The target is HMPREF3175_01410, a UPF0102 family protein from Micrococcaceae.

Target sequence: MASTNSGTDRVAEKVRRRIELGQRGEEFAAGWCQNNGIFVLERNWRGTRGELDIVGLDLNTHELVALEVKTRSGTGYGLPAEAITGPKFERLQRLIWEYARTGENTAGLALRGVDTRVDVLGIVWPPDATEPTTVEHYREVAGA

Starting minibinder, 64 residues with two helices: EFSEKEKLEMIIESLENIEKFSDKIRDAIENGNIDIQKIKDNLILIYMSTARIKKPLRELEKQR

In silico complex, binder last:
């Protein structure tokens, strides 16, 4: 008799909150790039086998950067160390190479011969906070 | 490794980019569409284009 929808509703609401948190994190990351020497070329770029959260240009090293954004609402601070699995790292590398090769970037910038790298931006954004409490940039990560 | 021809092509492409981004700034000013962020973006893209000339140019210099 009493099969309730409350379990399904709670799962759906949890998924929604996680998506919204991810979107807030990505929006924050784009602004963070601007203040940290990375010019944003694309957001949520779709390649053949996946998406890149942010594609940027490092103004100091002149590298093309795939910036993976990891946002969580955890109660702990200071530990956003995120390993990227070997397969995911390889996929991100193939995606940033695909981006550079297509020549159809939004800015129309020539990218022939550009060096590429993969970075992670780890963000801790507690519920009800107006801004993140922890932001850590993991430069040039390598797959495991 | 890039050949000498490919390095020259990279330099030429970057020079063409500089002309293009400069033209966008000029057109914005002349047409009265002053969007400061867009002007800043094109200036950054010009800067990046000059930086992308340096690497192949230095490599060609070493080959001589």
């Amino acid at each position: 008799m009493a099969s309730t929808n409350s379990g399904t509703d709670r799962v759906a609401e949890k998924v929604r909150r996680r998506i919204e948190l991810g979107q807030r994190g990505e929006e924050f990351a784009a602004g963070w790039c601007q203040n940290n020497g990375i010019f944003v070329l694309e957001r949520n770029w779709r390649g053949t086998r996946g998406e890149l959260d942010i594609v940027g240009l490092d103004l100091n090293t002149h590298e093309l950067v795939a910036l993976e954004v990891k946002t969580r609402s955890g109660t702990g601070y200071g530990l956003p160390a995120e390993a990227i699995t070997g397969p995911k790292f390889e996929r991100l590398q193939r995606l940033i190479w695909e981006y550079a090769r297509t020549g159809e970037n939004t800015a129309g910038l020539a990218l022939r011969g550009v060096d590429t790298r993969v970075d992670v931006l780890g963000i801790v954004w507690p519920p009800d906070a107006t801004e993140p409490t922890t932001v850590e940039h993991y430069r040039e990560v390598a797959g495991a | 490794e890039f050949s000498e021809k490919e390095k020259l092509e990279m330099i030429i492409e970057s020079l063409e980019n500089i002309e293009k981004f400069s033209d966008k700034i000029r057109d914005a000013i002349e047409n009265g569409n002053i969007d400061i962020q867009k002007i800043k973006d094109n200036l950054i893209l010009i800067y990046m284009s000059t930086a992308r000339i340096k690497k192949p140019l230095r490599e060609l210099e070493k080959q001589r």

The site on the target combines strand residues Phe39, Leu41, Leu57 and His62 with loop residue Leu59 and a loop stretch running from Ala107 to Asp115. All structures and outcomes here are computed, not measured, with each effect coming from a comparison of predicted interfaces.

## Variant 1: positions 41 and 52

What does p.Asp41Ile + p.Arg52Val, in helix 2, do to the starting design?

The pair is predicted to be severely damaging. Binder Asp41 originally rests against target Phe39, while binder Arg52 hydrogen-bonds to the backbone of target Ala110 and Arg112 and touches Leu111 and Val114. The variant cannot be placed reliably. Valine cannot supply those hydrogen bonds, but either substitution could be responsible.

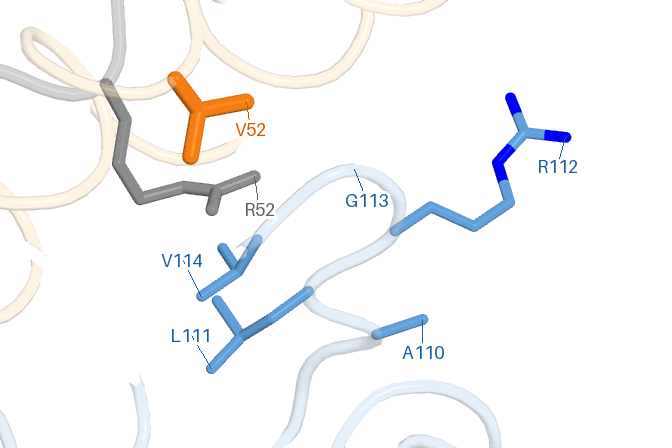
Substitution p.Arg52Val is shown with the old side chain gray, the new one orange and target residues Ala110 to Val114 blue. Here and below, any dashes link polar atoms that lie close in one sampled model; a bond that most other predictions lack is treated as absent in the text.

## Variant 2: positions 21 and 37

How does p.Phe21Val + p.Gln37Ile fare?

By the model, it is far less likely to bind. Binder Phe21, in helix 1, had covered target Leu109, whereas binder Gln37 had no lasting partner. No convincing complex emerges. Valine may be too short to reach the leucine, though its effect is not isolated.

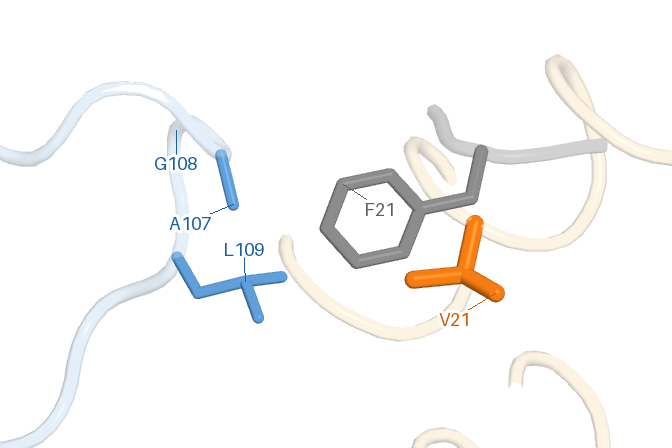
Substitution p.Phe21Val appears beside target Ala107, Gly108 and Leu109.

## Variant 3: position 41

What follows from p.Asp41Thr alone?

Severe damage is predicted. With the aspartate beside target Phe39 replaced, the binder finds no dependable placement. Threonine, like the isoleucine tried earlier, is uncharged and branches near the backbone, so lost charge or a poorer helix may matter. The contact alone does not explain it.

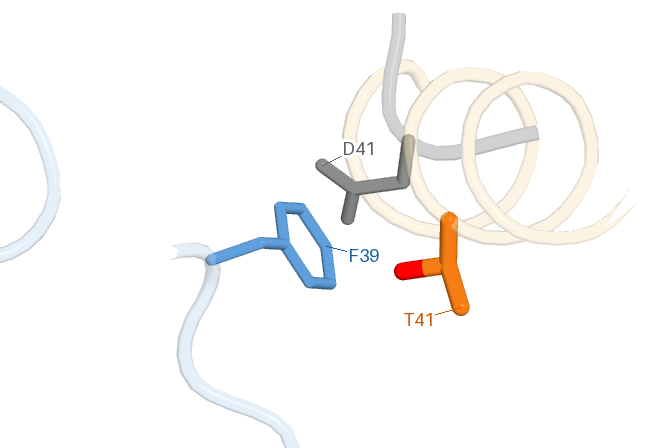
Substitution p.Asp41Thr is drawn with target Phe39.

## Variant 4: position 10

What is the effect of p.Met10Phe, in helix 1?

The variant is less likely to bind, by the model. Phenylalanine lies against target Arg112 and Gly113 as methionine did, and binder Tyr47 and Arg52 gain packing. However, binder Asn17 loses its hydrogen bonds to the backbone of target Gly108 and Ala110, and binder Glu13 stops packing against target Arg112. The rigid ring may shift helix 1 along the loop.

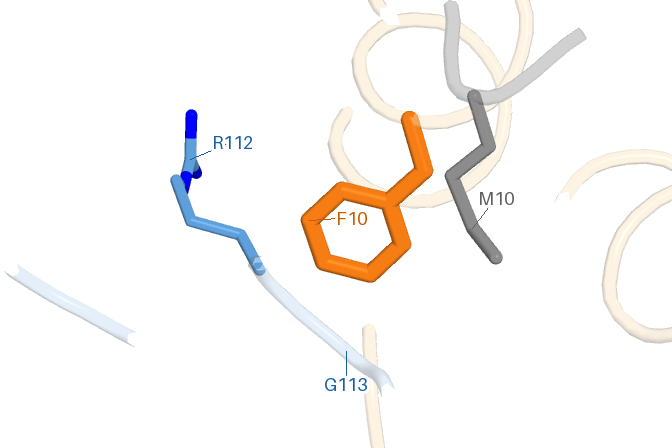
Substitution p.Met10Phe sits beside target Arg112 and Gly113.

## Variant 5: positions 44 and 48

How does helix 2 take the aromatic pair p.Ile44Phe + p.Met48Trp?

It is predicted to be damaging. Binder residue 44 keeps target Phe39, and the tryptophan keeps target Leu57 and His62 while reaching Glu63, Leu109 and Val114. Yet both positions lose target Leu59, and binder Asn17 loses its bond to target Ala110. The added bulk may broaden contact at the expense of fit.

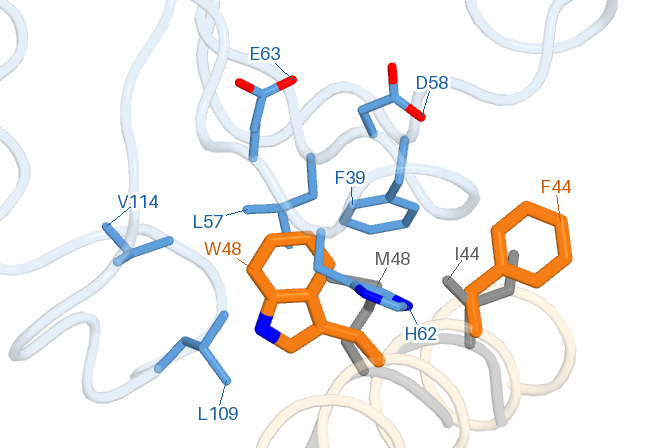
Substitutions p.Ile44Phe + p.Met48Trp appear among target Phe39, Leu57, His62, Glu63, Leu109 and Val114.

## Variant 6: positions 2 and 52

What happens with p.Phe2Thr + p.Arg52Ala?

The model makes binding far less likely. Binder Phe2, in the N-terminal loop, had leaned on target Gly113, and alanine cannot reproduce the bonds from binder Arg52 to the target backbone. The variant's position is uncertain, and either loss could contribute.

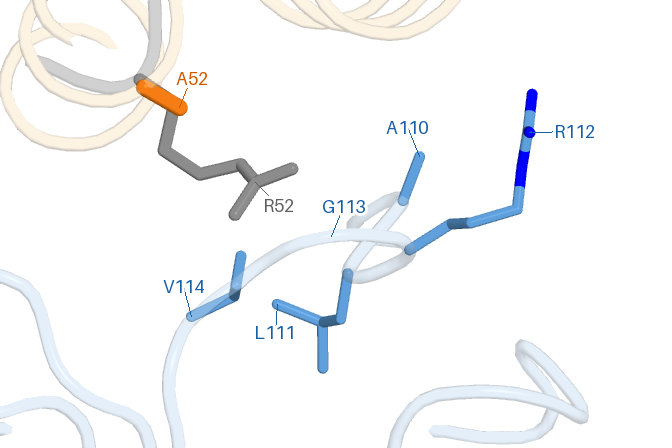
Substitution p.Arg52Ala is shown with target Ala110 to Val114.

## Variant 7: positions 13 and 52

Where does p.Glu13Ile + p.Arg52Gln leave the design?

It is less likely to bind, by the model. Binder Ile13 touches target Ala110 and Arg112 but cannot keep glutamate's salt bridge to that arginine. Binder Gln52 only grazes the loop that arginine hydrogen-bonded, and binder Asn17 loses its bond to target Gly108. The new packing apparently fails to repay these polar losses.

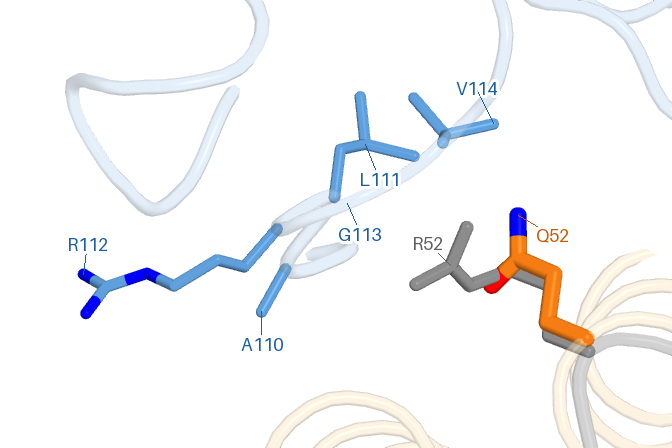
Substitution p.Arg52Gln faces target Ala110 to Val114.

## Variant 8: position 10

What does a negative charge, introduced by p.Met10Glu, do?

It is predicted to be strongly damaging. Methionine had lain against target Arg112 and Gly113, and the glutamate variant has no trustworthy placement. Despite the nearby positive charge, this position probably needs a nonpolar surface to cover the arginine's carbon chain and the glycine.

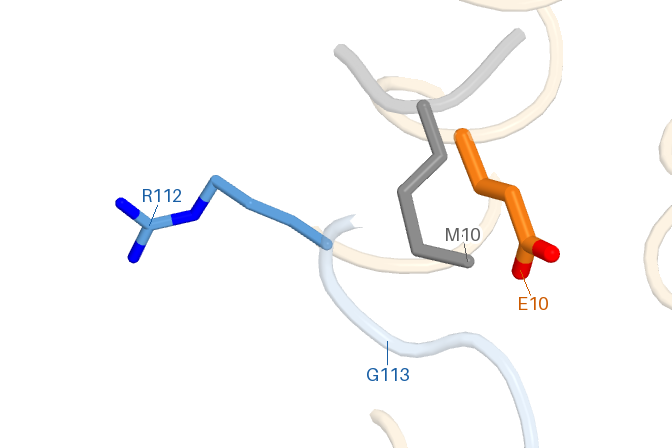
Substitution p.Met10Glu is drawn with target Arg112 and Gly113.

## Variant 9: positions 13 and 20

How does helix 1 respond to p.Glu13Trp + p.Lys20Thr?

Binding becomes far less likely, by the model. Binder Glu13 had paired with target Arg112, and binder Lys20 had hydrogen-bonded to the backbone of target Gly108. No reliable complex is predicted. Tryptophan lacks the charge and threonine the reach, and either might account for this.

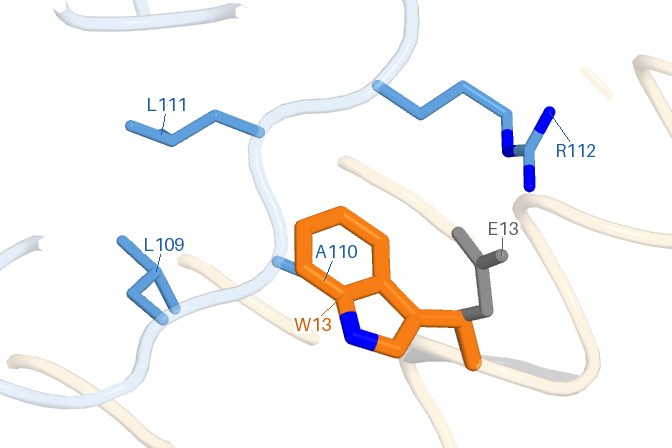
Substitution p.Glu13Trp, overlaid on the earlier design's pose, appears with target Leu109 to Arg112.

## Variant 10: positions 10 and 51

What comes of p.Met10Phe + p.Ala51Met?

The pair is predicted to be advantageous and gives the best design so far. Binder Phe10 still covers target Arg112 and Gly113. Binder Met51 takes over alanine's contact with target His62, which binder Tyr47 also meets, and this time binder Asn17 keeps its hydrogen bonds. Since p.Met10Phe alone was damaging, Met51 makes the difference in this background, perhaps because its long, flexible chain fits the histidine ring better.

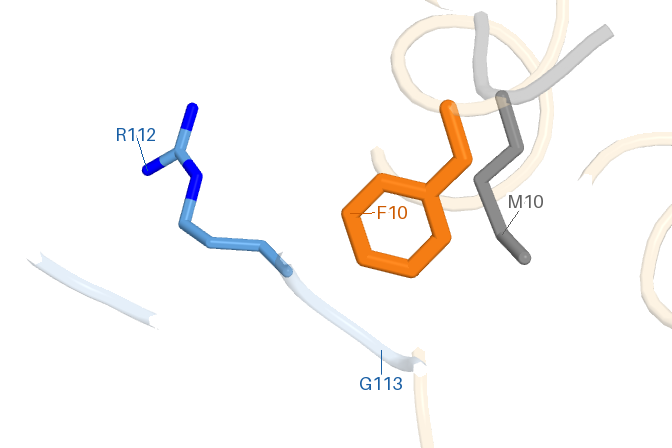
Substitution p.Met10Phe is shown against target Arg112 and Gly113.

## Variant 11: positions 17 and 45

On this new background, what does p.Asn17Asp + p.Leu45Tyr do?

The variant is more likely to bind, by the model, and both substitutions are kept. Binder Asp17 retains the hydrogen bond to the target Ala110 backbone but gives up Gly108 and Leu109. Binder Tyr45 meets target Phe39, Ala107 and Leu109, as leucine did. The ring may fill that hydrophobic patch better, or the carboxylate may accept a stronger bond from the backbone NH. Their contributions cannot be separated.

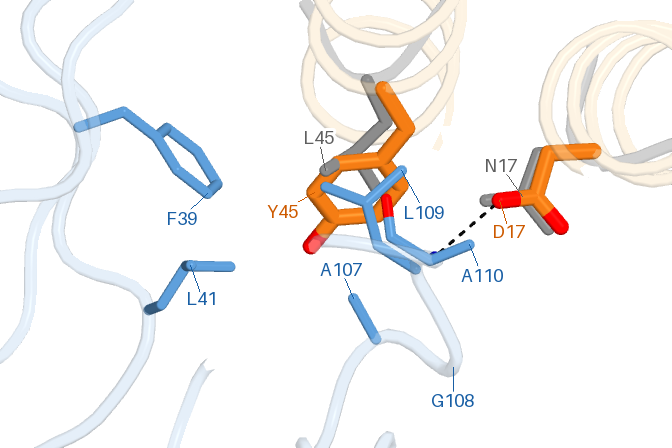
Substitutions p.Asn17Asp + p.Leu45Tyr appear with target Phe39, Leu41 and Ala107 to Ala110.

## Variant 12: positions 50 and 51

How does p.Thr50Ile + p.Met51Glu compare with the best design so far?

It is predicted to be tolerated, with little change, and is not adopted. Binder position 50 has no stable target partner before or after. Binder Glu51 still lies against target His62 and adds a hydrogen bond to it, suggesting that a long polar chain can also serve here.

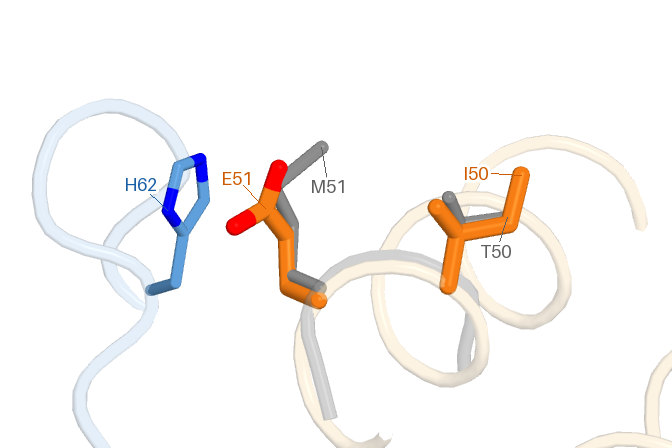
Substitutions p.Thr50Ile + p.Met51Glu are drawn with target His62.

## Variant 13: positions 17 and 52

What results from p.Asp17Ser + p.Arg52Thr?

By the model, the variant is about as likely to bind, and it is not carried forward. Both positions lose their hydrogen bonds to the target backbone: serine only skims the loop, and threonine keeps just target Val114. Meanwhile, binder Phe10 moves from target Arg112 to Ala110 and Leu111, and binder Phe2 picks up that arginine. This repacking may compensate.

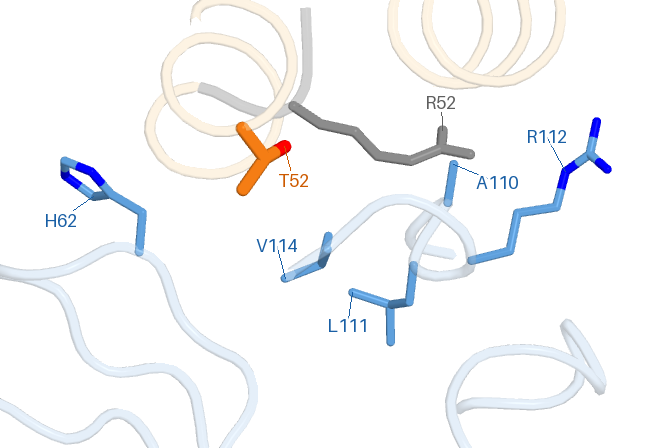
Substitution p.Arg52Thr appears with target His62, Ala110, Leu111, Arg112 and Val114.

## Variant 14: position 56

What does p.Pro56Thr do in helix 2?

It is predicted to be advantageous and joins the best design so far. Neither residue touches the target consistently, and binder Glu9 even loses its salt bridge to target Arg112, so contacts do not explain the gain. Proline interrupts helical hydrogen bonding, and replacing it may steady the segment carrying binder Arg52 and Lys55.

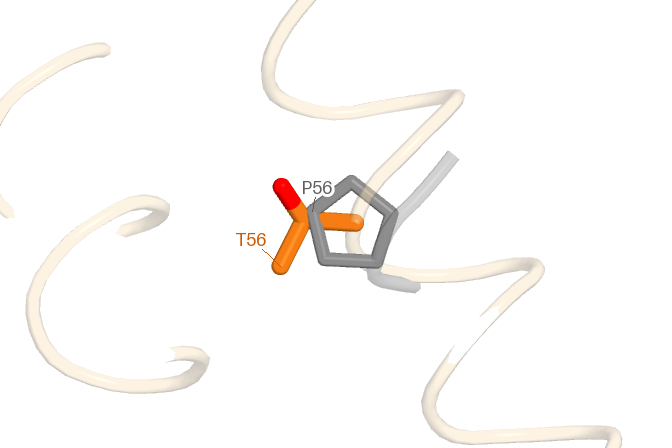
Substitution p.Pro56Thr is shown with no target residue near enough to draw.

## Variant 15: positions 10 and 51

How does p.Phe10Trp + p.Met51Thr turn out?

Heavy damage is predicted. Tryptophan keeps target Arg112 and Gly113, and threonine keeps target His62, but binder Phe2 loses target Gly113. That modest change hardly explains the size of the effect. The larger ring may displace Phe2, or threonine may cover the histidine poorly.

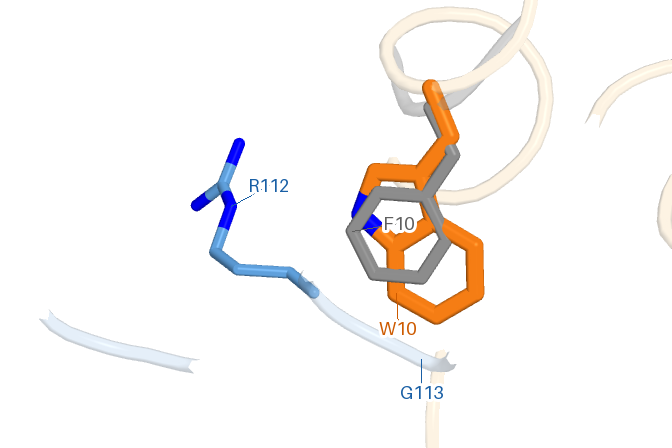
Substitution p.Phe10Trp sits next to target Arg112 and Gly113.

## Variant 16: positions 10 and 48

What about p.Phe10Trp + p.Met48Leu?

This variant is far less likely to bind, by the model. Tryptophan again keeps its partners, while binder residue 48 holds target Leu57 but trades His62 for Leu59. Binder Tyr47 also loses its hydrogen bond and packing with target His62, and binder Asp41 leaves target Phe39, although binder Arg52 regains a backbone bond. Losing the histidine may be costly, but the tryptophan could share the blame.

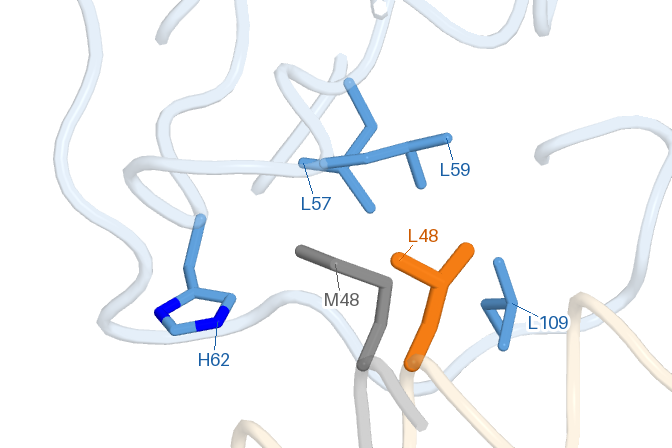
Substitution p.Met48Leu is drawn among target Leu57, Leu59, His62 and Leu109.

## Variant 17: positions 48 and 55

What is the effect of p.Met48Leu + p.Lys55Tyr?

It is predicted to be severely damaging. Binder Met48 had spanned target Leu57 and His62, while binder Lys55 formed a salt bridge with target Asp115 and hydrogen-bonded to the Gly113 backbone. The variant settles into no clear arrangement. Lost charge and leucine's shorter, branched shape are both plausible causes.

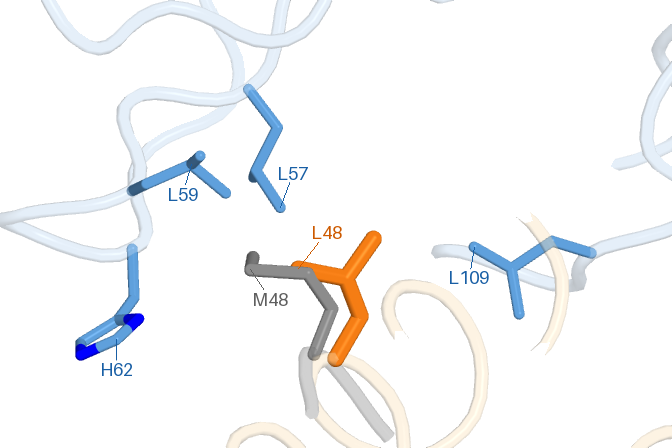
Substitution p.Met48Leu appears with target Leu57, Leu59, His62 and Leu109.

## Variant 18: positions 48 and 51

How does p.Met48Tyr + p.Met51Gln fare?

By the model, binding is less likely. Binder Tyr48 keeps target Leu57 and His62, adds Leu111 and Val114, and hydrogen-bonds to the His62 backbone. Binder Gln51 stays against that histidine, and binder Glu9 recovers its salt bridge. These gains leave the decline unexplained, although burying polar groups in place of methionines may carry a cost.

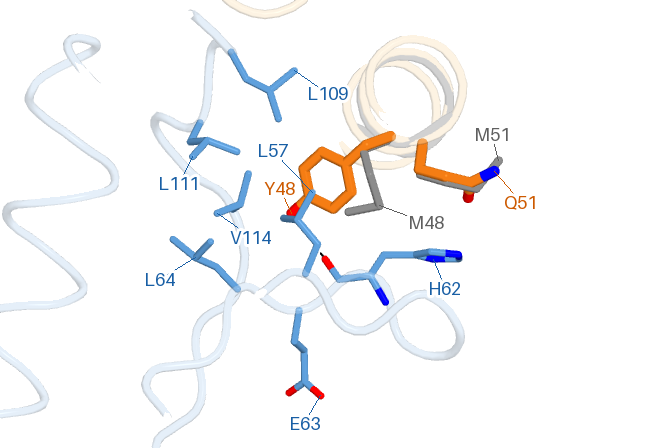
Substitutions p.Met48Tyr + p.Met51Gln are shown near target Leu57, His62, Leu111 and Val114.

## Variant 19: position 17

What does p.Asp17Ser do by itself?

It is predicted to be strongly damaging. Aspartate's hydrogen bond to the target Ala110 backbone disappears, and serine only brushes target Gly108 and Ala110, probably because it is too short. The same substitution was tolerated alongside p.Arg52Thr while binder Pro56 was still present, so the need for this bond seems to depend on context.

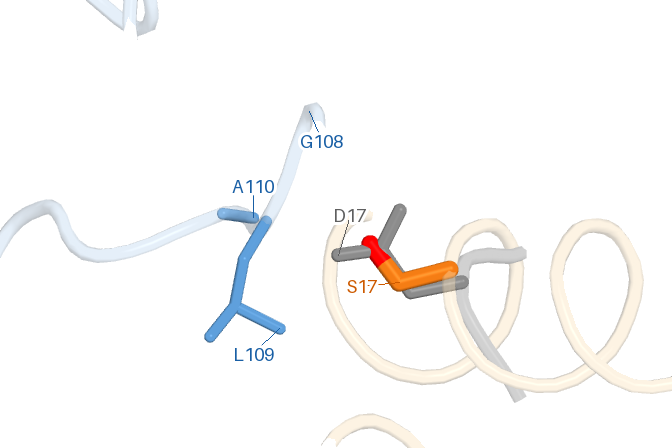
Substitution p.Asp17Ser is drawn with target Gly108, Leu109 and Ala110.

## What the target asks of a binder

The best design overall is variant 14, carrying p.Met10Phe + p.Asn17Asp + p.Leu45Tyr + p.Ala51Met + p.Pro56Thr. By the model, it is far more likely to bind than the starting design, and its interface is predicted with confidence.

Final sequence: EFSEKEKLEFIIESLEDIEKFSDKIRDAIENGNIDIQKIKDNLIYIYMSTMRIKKTLRELEKQR

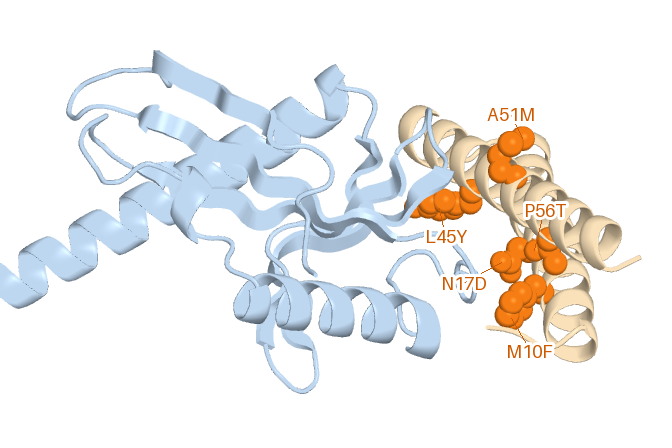
The whole final complex shows the target in pale blue and the binder in pale orange, with side chains that differ from the start as orange spheres.

On helix 2, the predictions favor fitted, largely nonpolar packing. Binder Asp41, Ile44 and Tyr45 gather around target Phe39, while binder Tyr47, Met48 and a long side chain at 51 meet target His62. They also favor threonine over proline at binder position 56.

Along the target loop, they favor nonpolar cover from binder Phe2, Phe10 and Phe21, with binder Asp17, Lys20, Arg52 and Lys55 hydrogen-bonding to the target backbone. Binder Lys55 also pairs with target Asp115.

The predictions argue against glutamate at binder position 10, threonine at 41 and serine alone at 17. Tryptophan at 10, replacements of Met48 or Glu13, and most replacements of Arg52 also fare poorly, though these appear only alongside other substitutions. Touching more of the target is not enough to improve predicted binding.